A tryptophan sits at one edge of this site on the bacterial ribonuclease VapC, beside a stretch of helical surface rich in leucine and isoleucine and bordered by charged and polar residues. The binder is a 69-residue minibinder. All structures and binding outcomes here come from computation, and none has been measured.

Target sequence: MADRIVVDASVALKWQFKDELEAEQAIQMLIDFINGKIELISPNLFAYEVVNAVNIAVIKKRISEKEGLDAINDILAIGVSLFDFAGLVERTFRLARIYSRSVYDCAYLALAEKEGCMIYTADKRLFNALKDRIKFIRWVGDYGKLM

Starting binder sequence: RTFYEMVYDAYQEQRAKFNPSQQARADALFKDFEEDYAAAGDDRGEQAFVATKFLIPFLPHVQQVKAEN

The tryptophan is the target's W15, and the nonpolar surface includes its I27, L30, I31, F33, I34 and I78. The binder meets this site with helix 1 (including F3, M6 and A10) and helix 3 (including F49, T52, L55 and L59). Each round makes two mutations in the binder and compares the result with the running best, initially the starting design.

Round 1 tries L55P and F58A. L55 lies against target L30, I31 and I34, and F58 against I34. Predicted binding is far weaker, and the pair is dropped. The model cannot place this binder reliably, plausibly because proline disrupts helix 3 while alanine removes most of a nonpolar side chain.

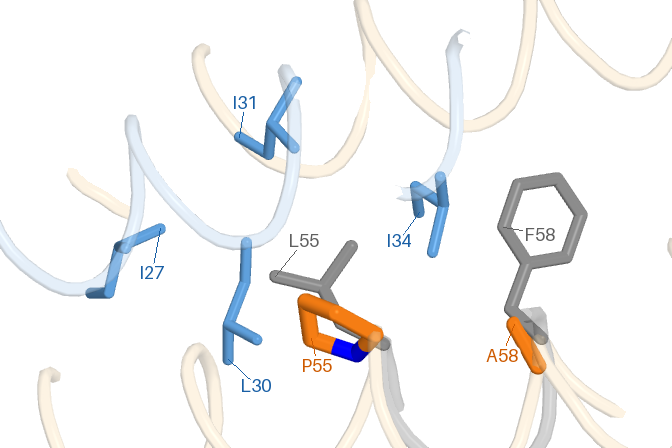
L55P and F58A near target I27, L30, I31 and I34, with old side chains gray, new ones orange and target residues blue. Only one of the repeated predictions is pictured each time, with dashes for its possible hydrogen bonds; some don't hold up in repeat predictions, and the text doesn't count them.

Round 2 combines A48M and T52V. A48 grazes target A23 and I27, while T52 touches W15 and I27 and hydrogen-bonds to the W15 backbone. The calculation disfavors the pair, so it is set aside. M48 reaches target K14, A23 and I27, and V52 keeps the nonpolar contacts but has no hydroxyl for the bond. Either crowding by methionine or the missing bond could be responsible.

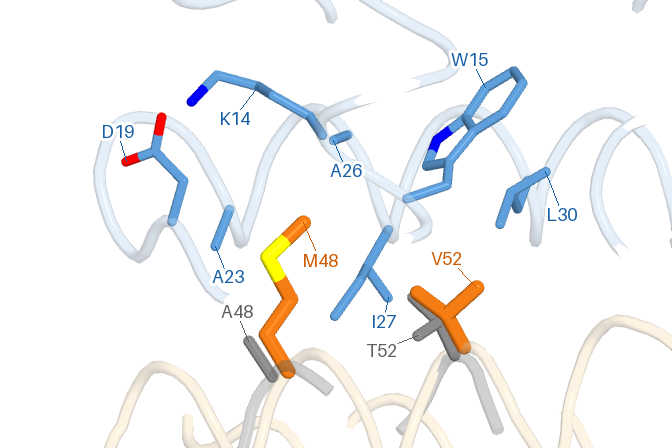
T52V and A48M among target K14, W15, A23 and I27.

Round 3 brings G45A and Q63R to helix 3. G45 only brushes target K18 and E20, and Q63 has no lasting contact. This variant is superior by the score and becomes the running best. A45 rests against target E20, and R63 hydrogen-bonds to the backbone of target I78, although binder R44 loses its salt bridge to E24. Alanine may steady the helix, and arginine's length suits a distant backbone carbonyl, but their shares cannot be separated.

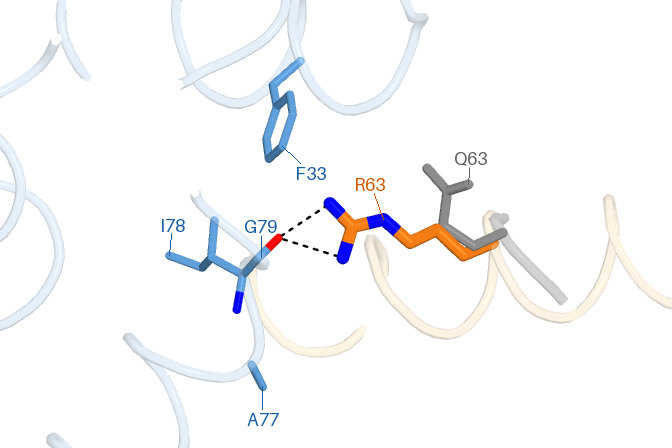
Q63R beside target F33, A77, I78 and G79.

In round 4, the mutations are F58I and V62P. F58 leans on target I34, which V62 just skims. The result is far inferior by the score and is discarded. Neither new residue holds a contact, the binder shifts, and its T52 loses the bond to W15. A proline in the helix and the loss of the aromatic ring could both loosen the fit.

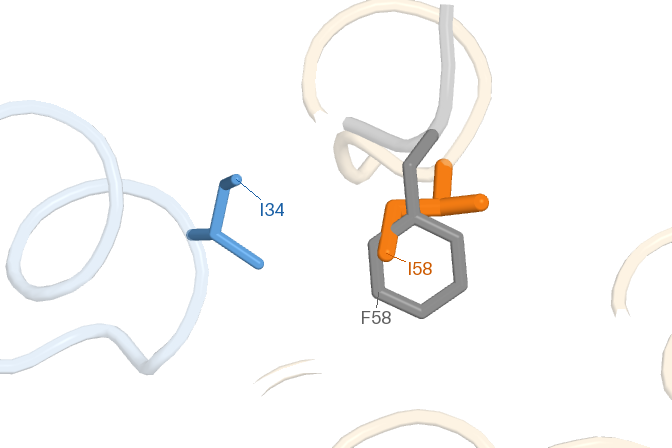
F58I next to target I34.

Round 5 tests A45M and L59F. A45 touches target E20, and L59 nestles among target F33, I34 and I78. The pair is expected to hurt badly and is not kept. M45 spreads across target K18, D19 and E20, while F59 keeps leucine's partners. The contacts do not explain the loss, though methionine may suit the charged loop poorly, or the ring may fit awkwardly.

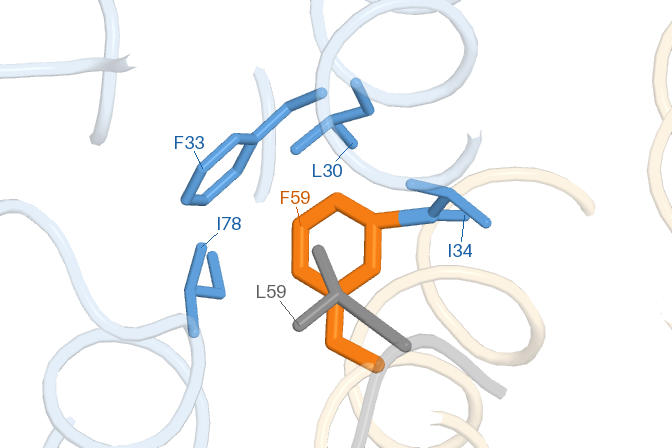
L59F with target L30, F33, I34 and I78.

Round 6 pairs L55H with V62N, changing the leucine over target L30, I31 and I34 and the valine at the fringe of I34. The calculation strongly disfavors this, and the running best stands. No dependable binding arrangement emerges. Both replacements are polar, and burying them against hydrocarbon would likely cost hydrogen bonds to water without replacing them.

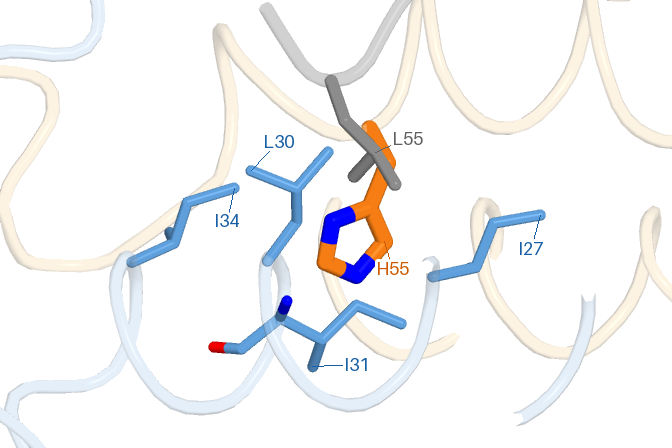
L55H, overlaid on the earlier design's pose, near target I27, L30, I31 and I34.

Round 7 introduces E46W and I56Q. E46 forms a salt bridge with target K18, and I56 contacts target D74 and I78. Predicted binding is weaker, so neither stays. W46 still touches K18 but cannot pair with its charge. Q56 keeps I78 and hydrogen-bonds to target Q16 and the W15 backbone. These bonds apparently do not make up for the lost salt bridge and nonpolar side chain.

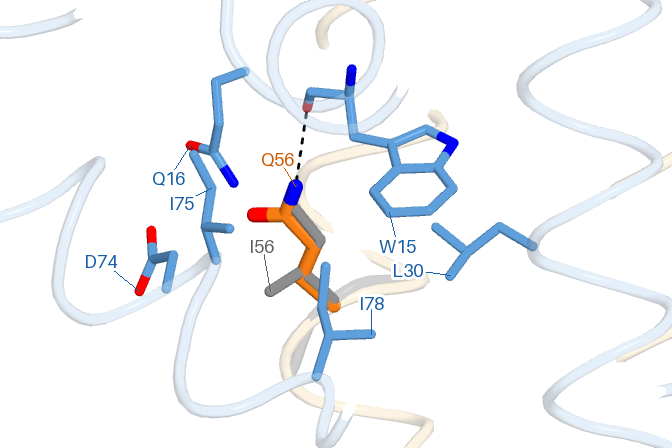
I56Q among target W15, Q16, D74 and I78.

Round 8 makes F49I and I56K. F49 lies along target Q16 and K18, and I56 against D74 and I78. The variant is inferior by the score and is left behind. I49 touches target Q16 and F17, and K56 adds a bond to Q16 and a salt bridge to D74. Binder D43 and R44 also gain salt bridges, while E46 sits less closely against K18. Exposed charge pairs often yield little, since water already satisfies them, and here they may not offset poorer nonpolar fit.

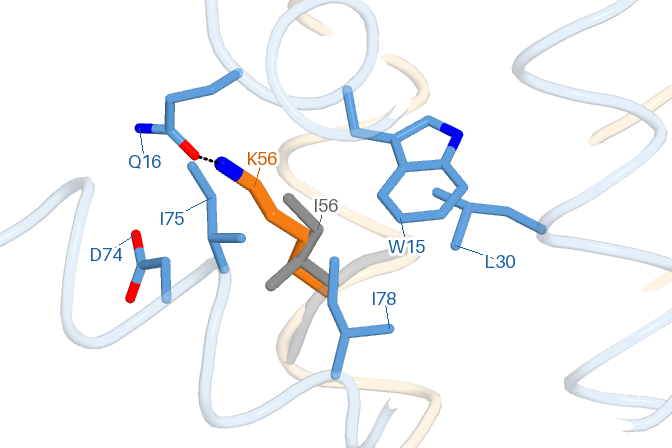
I56K with target W15, Q16, D74 and I78.

Round 9 joins A10V to T52V. A10 touches target I31, and T52 contacts W15 and I27 while bonding to the W15 backbone. The pair is predicted to be harmless but no improvement, and the running best is unchanged. Both valines keep the nonpolar contacts, the backbone bond disappears, and binder R1 gains a bond to target Q28. This points toward A48M as the trouble in round 2, although the background differs and A10V could be compensating.

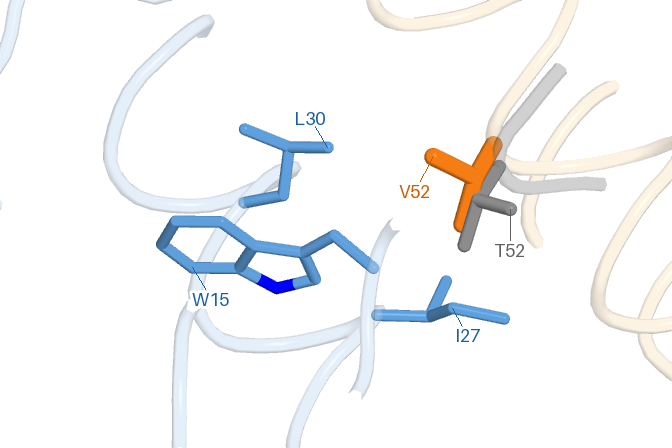
T52V beside target W15, I27 and L30.

For round 10, the mutations are E46Y and L55F. E46 pairs with target K18, and L55 covers L30, I31 and I34. Together they are predicted to be harmful and are rejected. Y46 touches K18 without a salt bridge. F55 trades target L30 for I27, and binder T52 loses both its I27 contact and its bond to W15. The larger ring may displace its neighbor, though the lost charge could matter too.

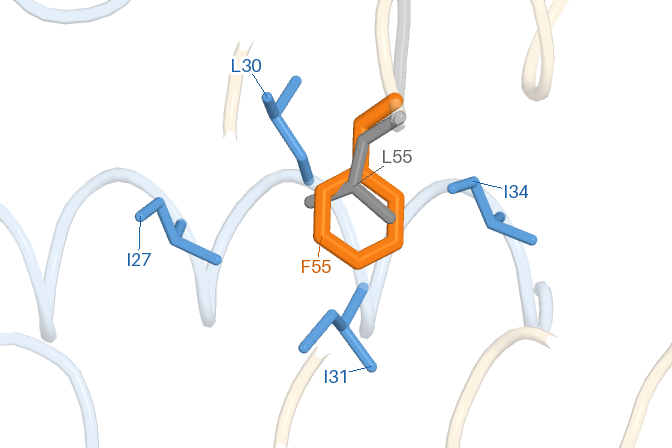
L55F against target I27, L30, I31 and I34.

Round 11 applies A48Q and L55K. A48 sits at the margin of target A23 and I27, and L55 in the middle of the nonpolar patch. Predicted binding is much weaker, and the variant goes no further. The model finds no convincing way to seat it. Burying lysine's charge among target L30, I31 and I34 is a likely cause, perhaps compounded by glutamine's bulk.

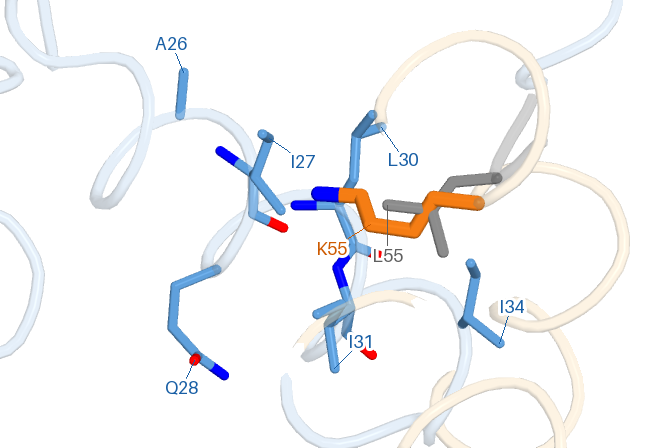
L55K, overlaid on the earlier design's pose, among target I27, L30, I31 and I34.

Round 12 tries E13Y and P60L. E13, on helix 1, hydrogen-bonds to target N35, while P60, on helix 3, has no regular partner. The calculation favors the pair, and both join the running best. Y13 lies against N35, L60 lightly touches target A77, and binder A45 now meets target K18 and D19. Tyrosine may cover more surface, and removing proline may make helix 3 more regular. Either could supply the gain.

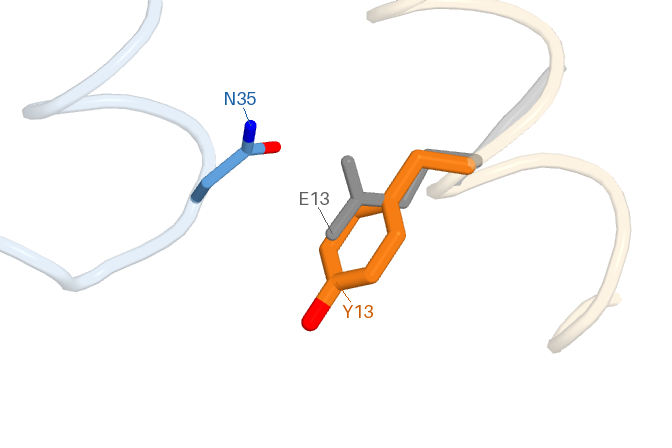
E13Y beside target N35.

Round 13 tests F49A and R63V. F49 rests on target Q16 and K18, and R63 now bonds to the backbones of both A77 and I78. These mutations are expected to hurt and are not adopted. A49 scarcely reaches K18, V63 loses contact, and binder E46 again sits less closely against K18. Both side chains are probably too short for the jobs they inherit.

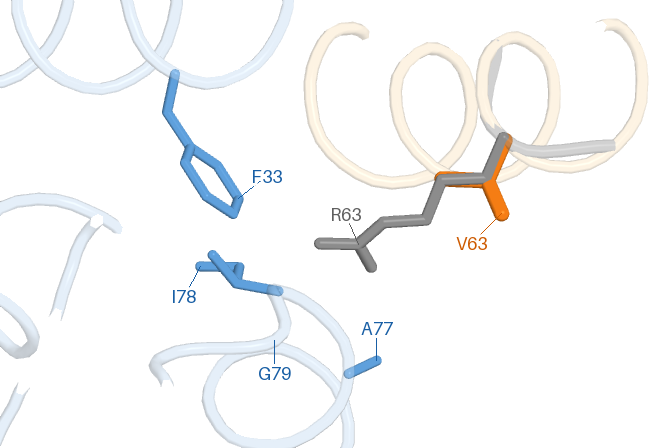
R63V near target F33, A77, I78 and G79.

In round 14 come A48G and L59N. A48 brushes target A23 and I27, and L59 fits among F33, I34 and I78. The design is inferior by the score, so the running best holds. G48 just reaches I27. N59 keeps I34 and bonds to the I78 backbone but gives up F33. A small polar residue probably fills this nonpolar corner poorly, and glycine may weaken the helix.

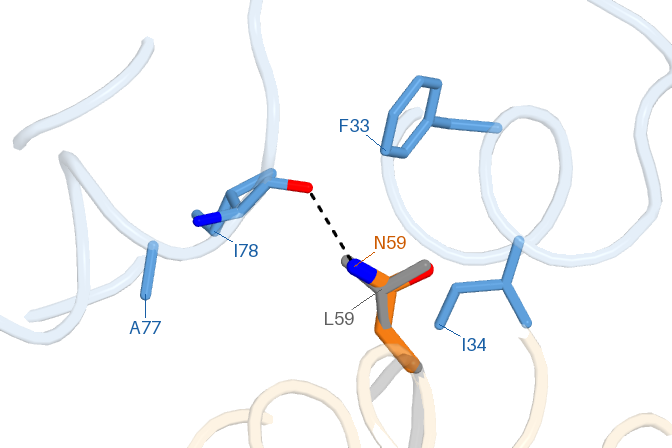
L59N among target F33, I34, A77 and I78.

Round 15 combines T52W and L55I. In the current running best, T52 touches target W15 without the earlier hydrogen bond, and L55 spans L30, I31 and I34. The pair is predicted to be very harmful and is dropped. W52 reaches target W15, Q16, L30, D74 and I78 and makes hydrogen bonds, but I55 retains only L30. The bulky ring may wedge the helix away from I31 and I34, or isoleucine's branching may fit badly.

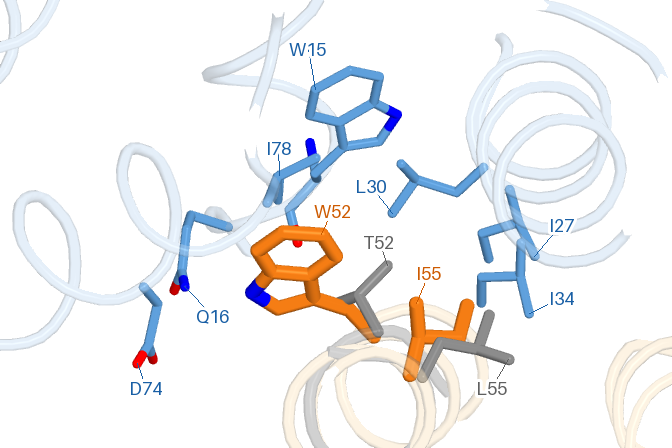
T52W and L55I with target W15, Q16, L30, I34, D74 and I78.

Round 16 makes R44K and L60V. R44 is at the fringe of target E20 and E24, and L60 grazes A77. Predicted binding is about the same, and the running best is retained. K44 touches E20, and V60 grazes A77 as leucine did. These peripheral positions seem to tolerate conservative swaps.

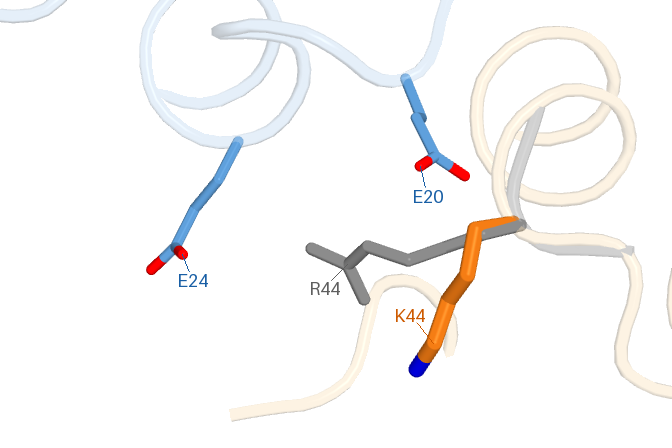
R44K near target E20 and E24.

Round 17 turns to F3E and M6I on helix 1. F3 covers target A23, E24 and I27, and M6 stretches over E24, I27, Q28 and I31. The calculation heavily disfavors the pair, which is not kept. E3 touches only I27, and I6 only E24. Glutamate likely meets repulsion from target E24, while isoleucine lacks methionine's flexible reach.

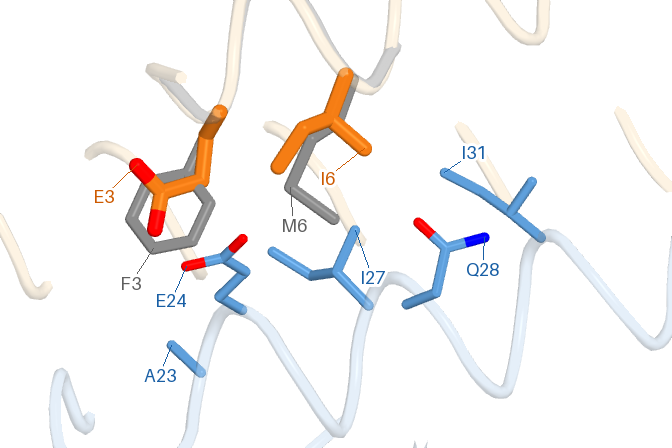
M6I and F3E beside target A23, E24, I27, Q28 and I31.

The best design overall is the one from round 12, carrying E13Y, G45A, P60L and Q63R. It is far superior to the start by the score, and its interface is predicted with confidence.

Final binder sequence: RTFYEMVYDAYQYQRAKFNPSQQARADALFKDFEEDYAAAGDDRAEQAFVATKFLIPFLLHVRQVKAEN

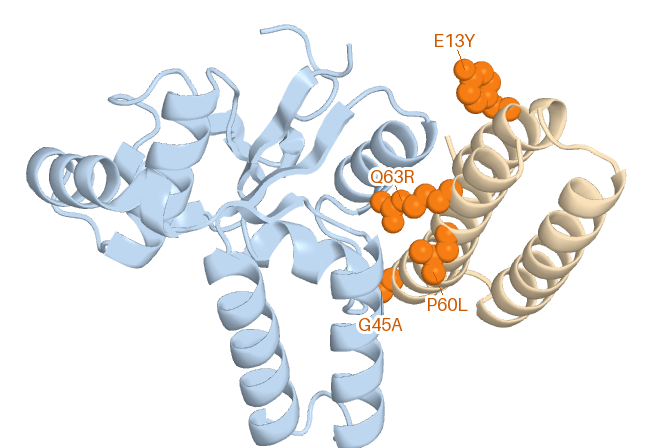
The whole final complex, with the target pale blue, the binder pale orange and side chains that differ from the start as orange spheres.

Because the mutations come in pairs, preferences at single positions remain inferences. The predictions favor keeping a closely fitted nonpolar core: binder L55 over target L30, I31 and I34, with I56 against I78, F58 against I34, and L59 among F33, I34 and I78. On helix 1, they favor aromatic F3 and long, flexible M6 over target I27 and its neighbors. Position 52, beside target W15, appears to suit a compact threonine or valine, and position 48 a small alanine.

Around the edge, the predictions favor acidic E46 and aromatic F49 at target K18, alanine at 45, tyrosine at 13 against target N35, and arginine at 63 reaching the backbone of target A77 and I78. Position 60 accepts leucine or valine. They disfavor new prolines in helix 3, polar or charged replacements in the core, and extra bulk at 52, 55 or 59, even when a variant shows new contacts or hydrogen bonds.